Substitutions in a minibinder against AP-3 complex subunit delta

The target is AP-3 complex subunit delta from Ecdysozoa, in a sequence that may represent a single domain: MLGYDISWAGFNIIEVMSSSRFTCKRIGYLAASQCFHPDSELLMLTTNMIRKDLNSQNQYDAGVALSGLSCFISPDLSRDLANDIMTLMSSTKPYLRMKAVLMMYKVFLRYPEALKPAFPKLKEN

The starting minibinder is: SRRARRRERIREYRDFLLAYARENRGDDEDVRRLAMLIVSGLDRRLDGGMSEEEEERLYRELQEMVN

Co-folded model of the target and the binder:
């Protein structure tokens, strides 16, 4: 139990996460990390928005998305976003590469089944 | 103690968010409301008991997101 009433906040959290202003977007992701239950259907509605941020040419959008994922990653989000995170491991931006590697390591440790479509043989464990 | 210093840092993040919410009148009202929601939750956790594990997780998440 997160102790928050998220019925009024759920829509607002998702909308603020889509903000074009970095400081506002960061508040949205922080609110999601603190207010959404890992199994929340509201969190799953954010998948396409998170993917958009991960693929943004603005490295700070991608960075905040990786930071948010490190806080609220789930089996479903891992499965849906593993390929996007993997692409960022090859980013020319050292900031993004480091965050993406750490995020993928967390997915590998916590939700290895989410990696099967991308890595059919997980013998590297 | 390390727990006392960690709680102090969490309170500093909480104070930053509160100041942000009060000072950014040009921002969307939804953004200010979310900041206040986070502050309210932080106050509840700080006033209530947190296990050492919960406290460390909260600190790490705030540090990761606020920079």

All structures and effects on binding described here are computed predictions, presumably reasonable but not measured.

The first variant substitutes aspartate 30 to leucine and is predicted to leave binding about unchanged. In the binder's second helix, Asp30 rests against the target's Asn12, near the like-charged Glu15. Leucine removes that charge and packs on Asn12, Glu15 and Val16, while the salt bridge to the target's Arg21 passes from binder Asp27 to Asp28. The better-looking chemistry brings no clear gain, and the starting design remains the parent.

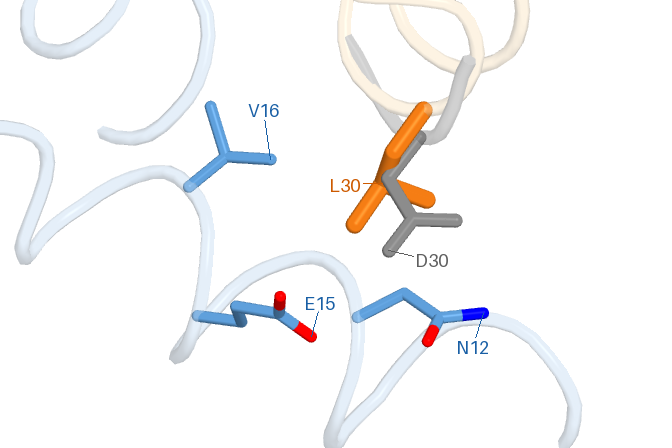
Aspartate 30 to leucine beside the target's Asn12, Glu15 and Val16, with the old side chain gray, the new one orange and target residues blue. Each close-up shows one of several predicted models, with close polar atoms joined by dashes; the text counts only contacts that most of the models share.

Substituting alanine 35 to leucine, arginine 44 to glutamate, leucine 58 to phenylalanine and glutamate 64 to alanine is predicted to weaken binding. The binder adopts another pose, with Leu35 on the target's Val101 and Phe58 on its Tyr105. Alanine cannot make the hydrogen bond to target Ser67 or the salt bridge to target Lys99 that Glu64 provides, which may contribute. The parent is kept.

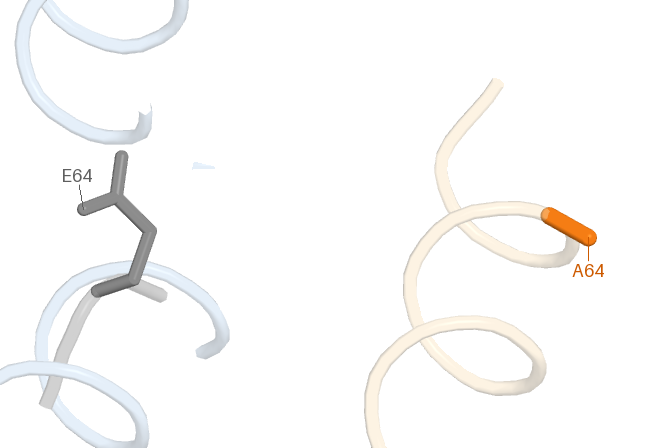
Glutamate 64 to alanine, with the parent superposed on the variant and no target residue close enough to draw.

A variant combining aspartate 30 to leucine, leucine 37 to methionine, glutamate 61 to glutamine and methionine 65 to leucine is expected to be a stronger binder, and becomes the parent. Residue 37 moves from the target's Tyr4 and Trp8 to its Ala9. In the third helix, Gln61 preserves the hydrogen bond to target Gln34, Leu65 takes over methionine's seat among target Tyr29, Leu30, Ser67, Gly68 and Cys71, and Leu62 newly reaches the target's Leu30. The position 30 substitution is neutral alone, so the gain probably needs at least one of the others.

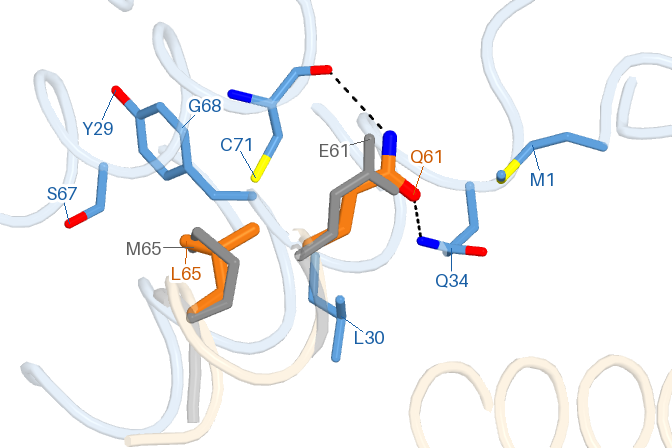
Methionine 65 to leucine and glutamate 61 to glutamine, with the target's Tyr29, Leu30, Gln34, Ser67, Gly68 and Cys71.

With arginine 2 to glutamate and aspartate 28 to serine, predicted binding hardly changes. Residue 2 has no lasting contact in either form, and the loop residue Asp28 only grazes the target's Arg21, so serine gives up little. Neither substitution is retained.

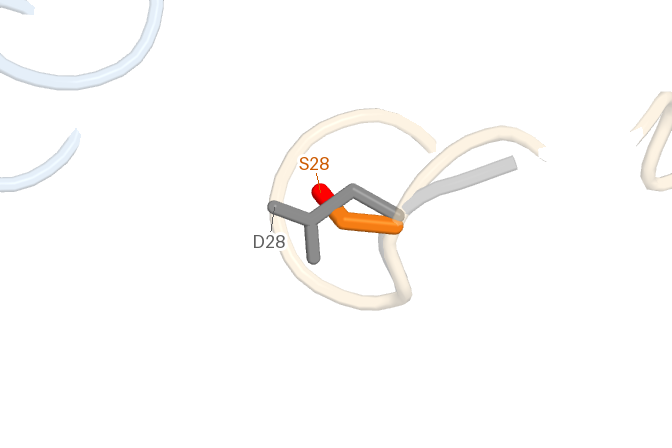
Aspartate 28 to serine, with no target residue near enough to show.

Valine 31 to alanine is predicted to strengthen binding and gives the next parent. Valine, in the second helix, touches the target's Val16, Cys24 and Ile27, whereas alanine touches only Cys24. However, binder Asp28 now settles against the target's Arg21 and Cys24, suggesting that the smaller side chain lets the neighboring loop approach more closely.

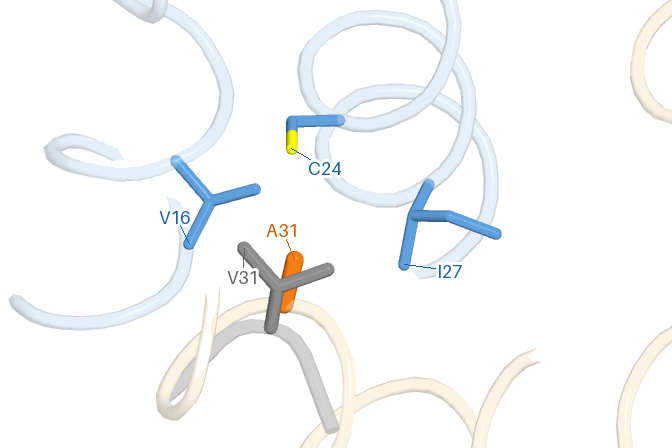
Valine 31 to alanine, facing the target's Val16, Cys24 and Ile27.

Together, aspartate 27 to phenylalanine, arginine 44 to tyrosine, arginine 45 to histidine and leucine 65 to arginine are predicted to weaken binding severely. No reliable complex emerges, and the parent stands. Both original arginines are marginal to the interface, so likelier causes are the loss of Asp27's salt bridge to target Arg21 and the charge introduced into Leu65's largely nonpolar site.

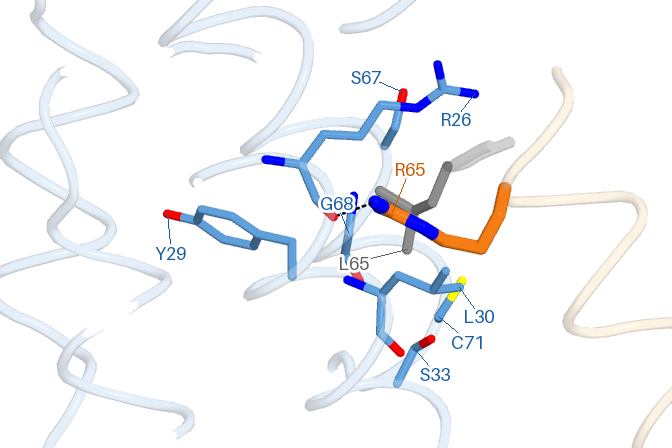
Leucine 65 to arginine among the target's Arg26, Tyr29, Leu30, Ser67 and Cys71.

A much weaker binder is expected from leucine 17 to lysine with arginine 45 to glutamine. In the parent, Leu17 of the first helix lies on the target's Leu30, while Arg45 just brushes its Gln34. The variant cannot be placed with confidence, perhaps because lysine brings a charge to a hydrophobic contact, and it is dropped.

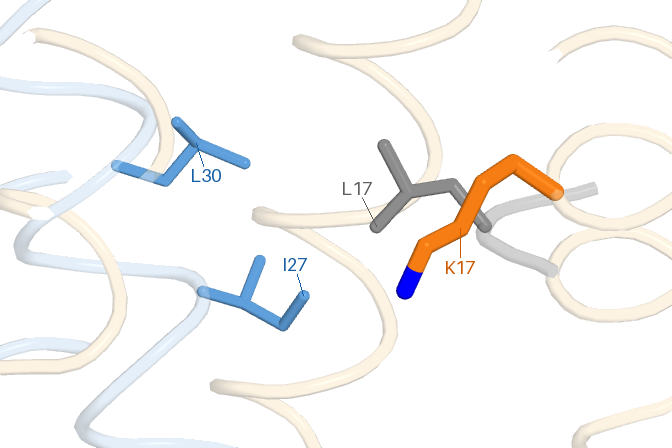
Leucine 17 to lysine, laid onto the parent's pose beside the target's Ile27 and Leu30.

Alanine 31 to phenylalanine, arginine 33 to glutamate, arginine 45 to glutamate and glutamate 64 to leucine are jointly predicted to weaken binding. The binder relocates, with Phe31 on the target's Phe108, Pro112 and Lys116, and Glu45 paired with its Arg97. Arg33's packing on target Trp8 and Glu64's polar bonds disappear. A bulky ring plausibly fits poorly where alanine is preferred to valine, though that effect is not isolated. The parent is unchanged.

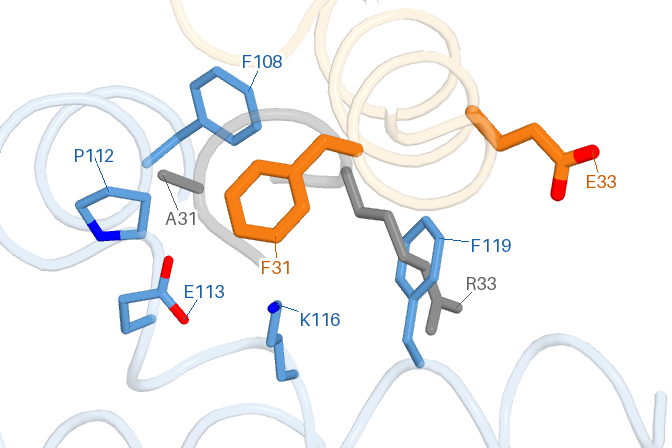
Alanine 31 to phenylalanine and arginine 33 to glutamate, with the parent superposed, near the target's Phe108, Pro112 and Lys116.

Substituting arginine 33 to asparagine, methionine 37 to phenylalanine, glutamine 61 to lysine and glutamate 64 to serine is predicted to weaken binding greatly. In the parent, Arg33 and Met37 both rest on the target's Trp8, while Gln61 and Glu64 bond to its Gln34, Ser67 and Lys99. Disturbing both regions may explain why no dependable pose is found, and the variant is discarded.

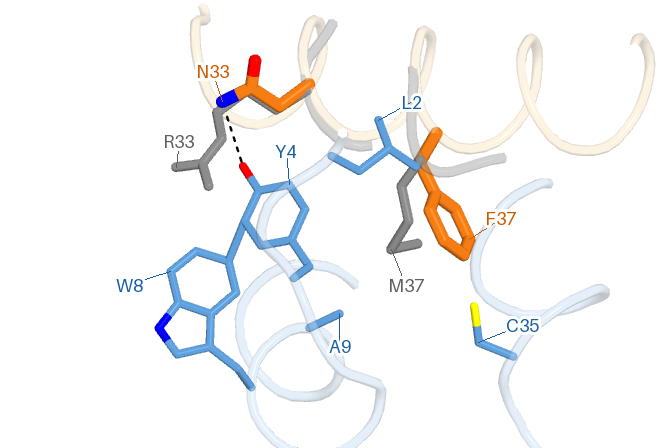
Methionine 37 to phenylalanine and arginine 33 to asparagine, near the target's Tyr4, Trp8, Ala9 and Cys35.

Glutamine 61 to valine is expected to bind about as well as the parent. Valine forfeits the hydrogen bonds to the target's Gln34 and Cys71 backbone but still packs on Cys71. Those bonds thus appear dispensable, although glutamine is kept.

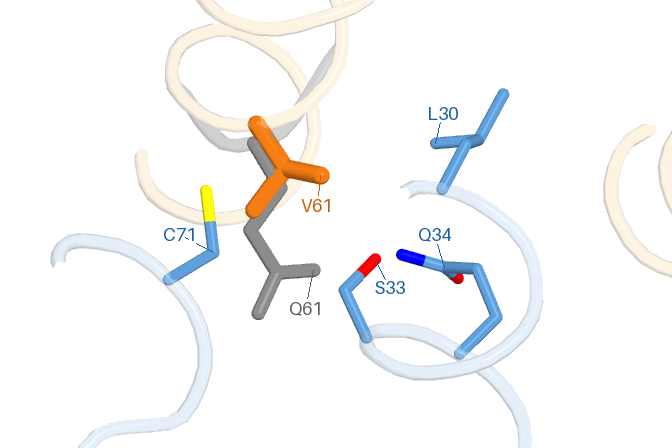
Glutamine 61 to valine beside the target's Gln34 and Cys71.

The combination of leucine 34 to alanine, glycine 41 to proline, arginine 45 to phenylalanine and glutamate 64 to glycine is expected to be a far weaker binder. It has no trustworthy pose and is set aside. Alanine is probably too short to cover the target's Ile13 and Val16 as Leu34 does, Glu64's side-chain bonds are removed, and proline and glycine both tend to destabilize helices.

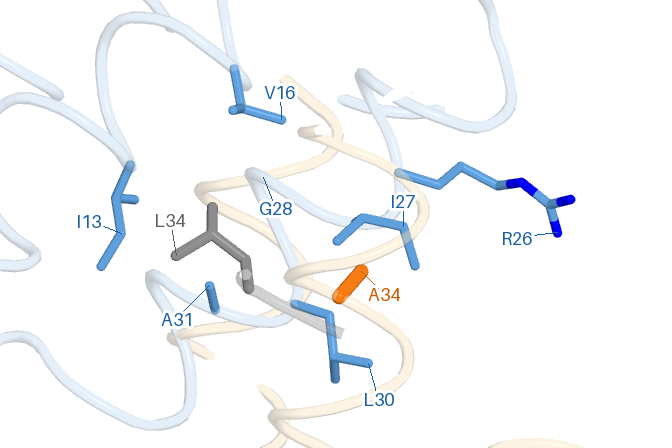
Leucine 34 to alanine, laid onto the parent's pose near the target's Ile13 and Val16.

Isoleucine 38 to valine makes little difference to predicted binding. Both branched side chains pack from the second helix onto the target's Leu30 and Ala31, and nearby gains and losses seem to cancel. The parent retains isoleucine.

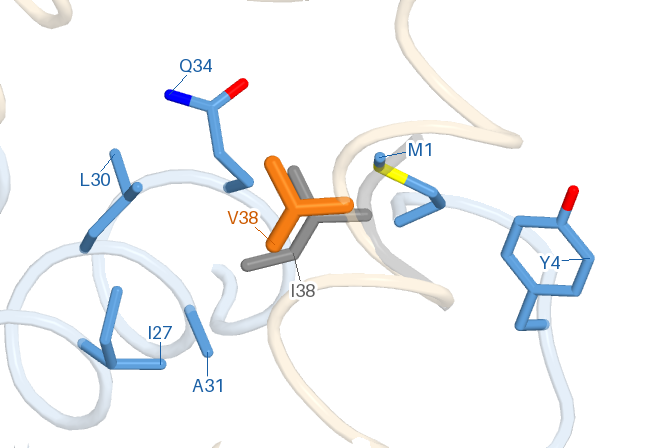
Isoleucine 38 to valine against the target's Leu30 and Ala31.

Pairing tyrosine 20 to phenylalanine with valine 66 to leucine is predicted to strengthen binding, and this variant becomes the parent. Without the hydroxyl, the first-helix ring adds the target's Cys24 to its contacts with Thr23 and Ile27. Leu66 keeps the backbone hydrogen bond to target Arg26 and extends to target Leu30, while binder Leu17 gains target Ile27. Fuller nonpolar packing is a plausible explanation, but the two contributions cannot be separated.

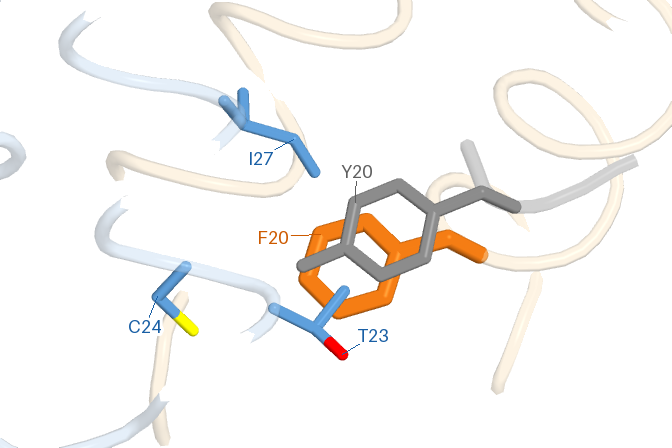
Tyrosine 20 to phenylalanine over the target's Thr23, Cys24 and Ile27.

Alanine 35 to serine with asparagine 67 to aspartate is predicted to weaken binding sharply, leaving no credible pose. Ala35 sits on the target's Ile27, where a hydroxyl may be unwelcome, and the terminal Asn67 scarcely reaches its Arg26. These modest contacts do not explain so large an effect. The parent is retained.

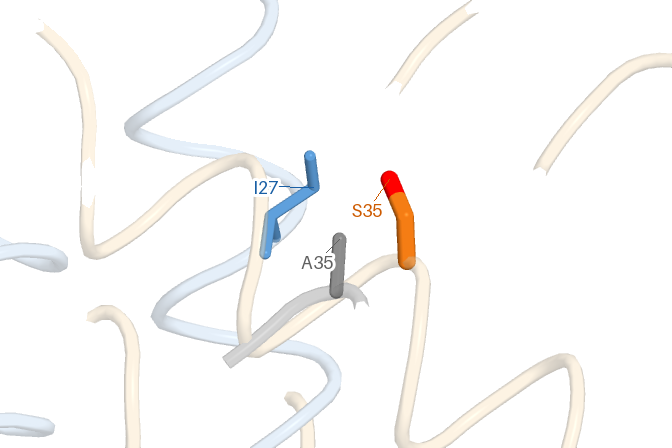
Alanine 35 to serine, laid onto the parent's pose beside the target's Ile27.

Phenylalanine 20 to tyrosine with leucine 65 to lysine is expected to give a much weaker binder. Tyr20 touches only the target's Ile27. Lys65 hydrogen-bonds to the backbone of target Ser67 but loses leucine's packing on Tyr29 and Cys71. Since earlier parents tolerate Tyr20, lysine is the likelier main cause, and neither is adopted.

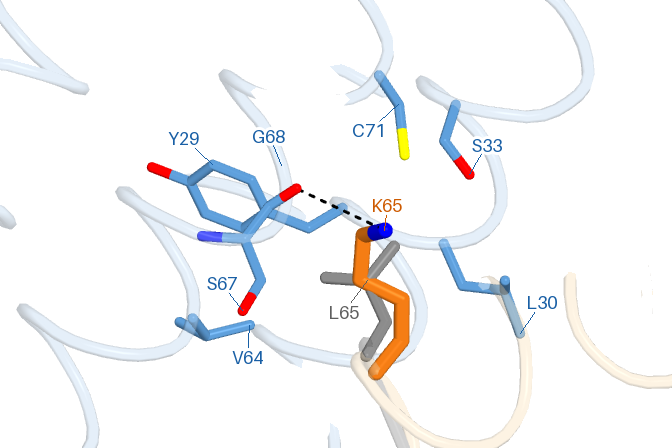
Leucine 65 to lysine among the target's Tyr29, Leu30, Ser67 and Cys71.

Arginine 25 to leucine leaves predicted binding essentially level. This loop residue trades proximity to the target's like-charged Arg21 for packing on its Thr23, Cys24 and Ile27. Binder Phe20 and Leu17 lose Cys24 and Ile27 respectively, so the leucine may merely displace existing contacts. Arginine stays.

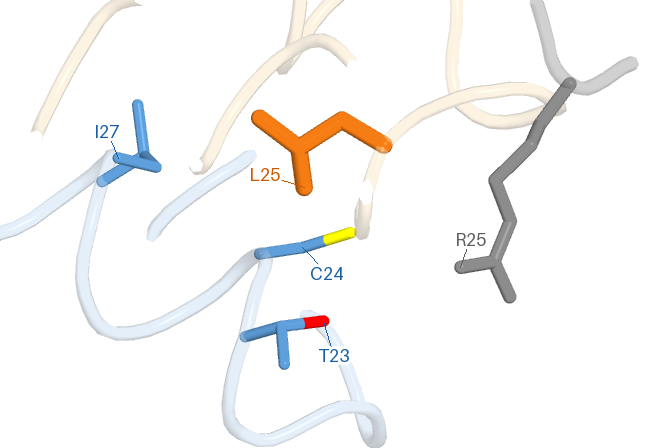
Arginine 25 to leucine, with the parent superposed, beside the target's Thr23, Cys24 and Ile27.

Substituting alanine 35 to glutamate, glutamine 61 to leucine, leucine 65 to glutamine and leucine 66 to tyrosine is predicted to weaken binding substantially. The pose becomes uncertain, and the parent is kept. Position 61 tolerates valine, so suspicion falls more on the polar groups introduced where Ala35 meets the target's Ile27 and where Leu65 and Leu66 meet its Leu30.

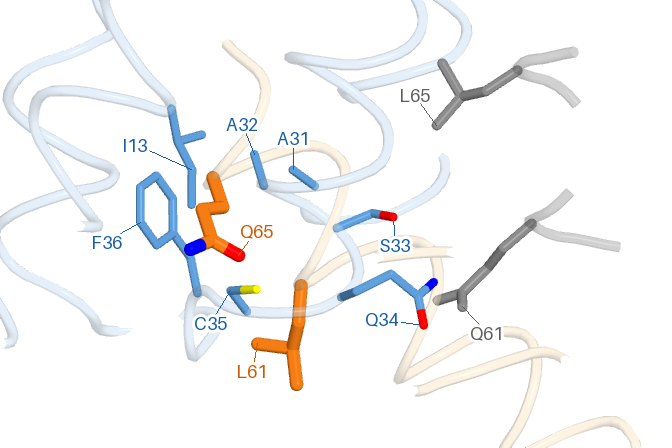
Leucine 65 to glutamine and glutamine 61 to leucine, laid onto the parent's pose, with the target's Ala31, Ser33, Gln34 and Cys35.

A variant carrying phenylalanine 16 to tryptophan, methionine 37 to isoleucine, glutamate 64 to histidine and leucine 65 to alanine is expected to be a far weaker binder, and is not adopted. No convincing complex is obtained. Phe16 is peripheral and Met37 rests on the target's Cys35, but histidine cannot reproduce Glu64's salt bridge to target Lys99, and alanine would leave much of Leu65's site empty.

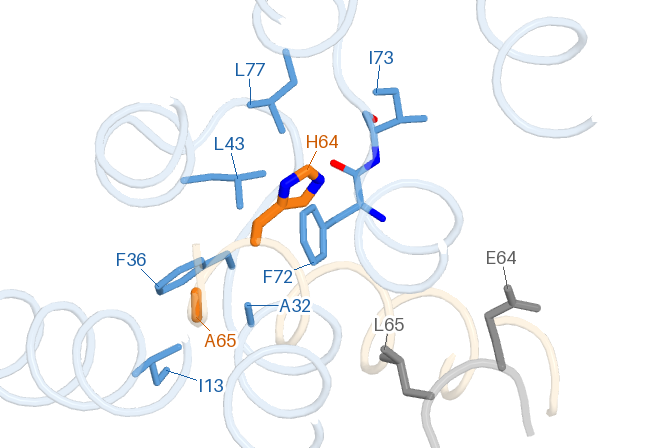
Leucine 65 to alanine and glutamate 64 to histidine, laid onto the parent's pose, with the target's Ala32, Phe36, Phe72 and Ile73.

The best design overall is therefore the parent carrying Phe20, Leu30, Ala31, Met37, Gln61, Leu65 and Leu66. It has a confidently modelled interface and is predicted to bind far more strongly than the starting design: SRRARRRERIREYRDFLLAFARENRGDDELARRLAMMIVSGLDRRLDGGMSEEEEERLYRQLQELLN

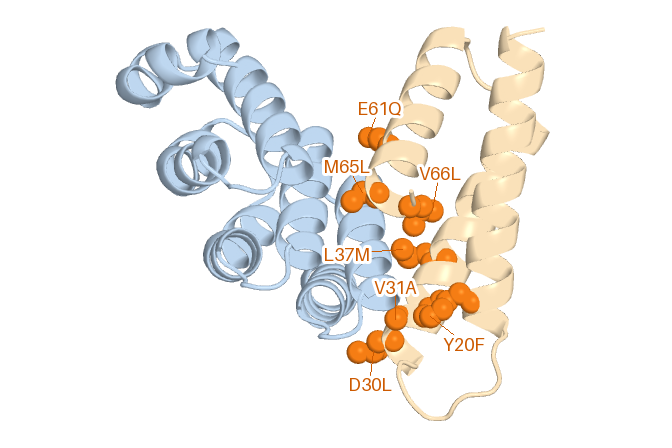
The final complex, with the target pale blue, the binder pale orange and side chains that differ from the start as orange spheres.

Against this target, the predictions favor nonpolar side chains of well-matched size. Binder Leu17, Phe20, Ala35, Ile38, Leu62 and Leu66 cover the surface around the target's Ile27 and Leu30, and Leu34 covers its Ile13 and Val16. Position 31, facing target Cys24, does best small. Position 65 suits leucine or methionine against the target's Tyr29, Leu30 and Cys71. Acidic residues complement this core, with Glu64 engaging target Ser67 and Lys99, and Asp27 and Asp28 engaging target Arg21. Positions 25, 30, 38 and 61 each tolerate an alternative.

The predictions disfavor charged or polar residues at 17, 35 and 65, bulk at 31, truncation at 34 or 65, and replacement of Glu64 or of Arg45, which hydrogen-bonds to target Gln34 in the final design. These cautions all come from combined substitutions, so they are less certain than the preference for alanine over valine at 31.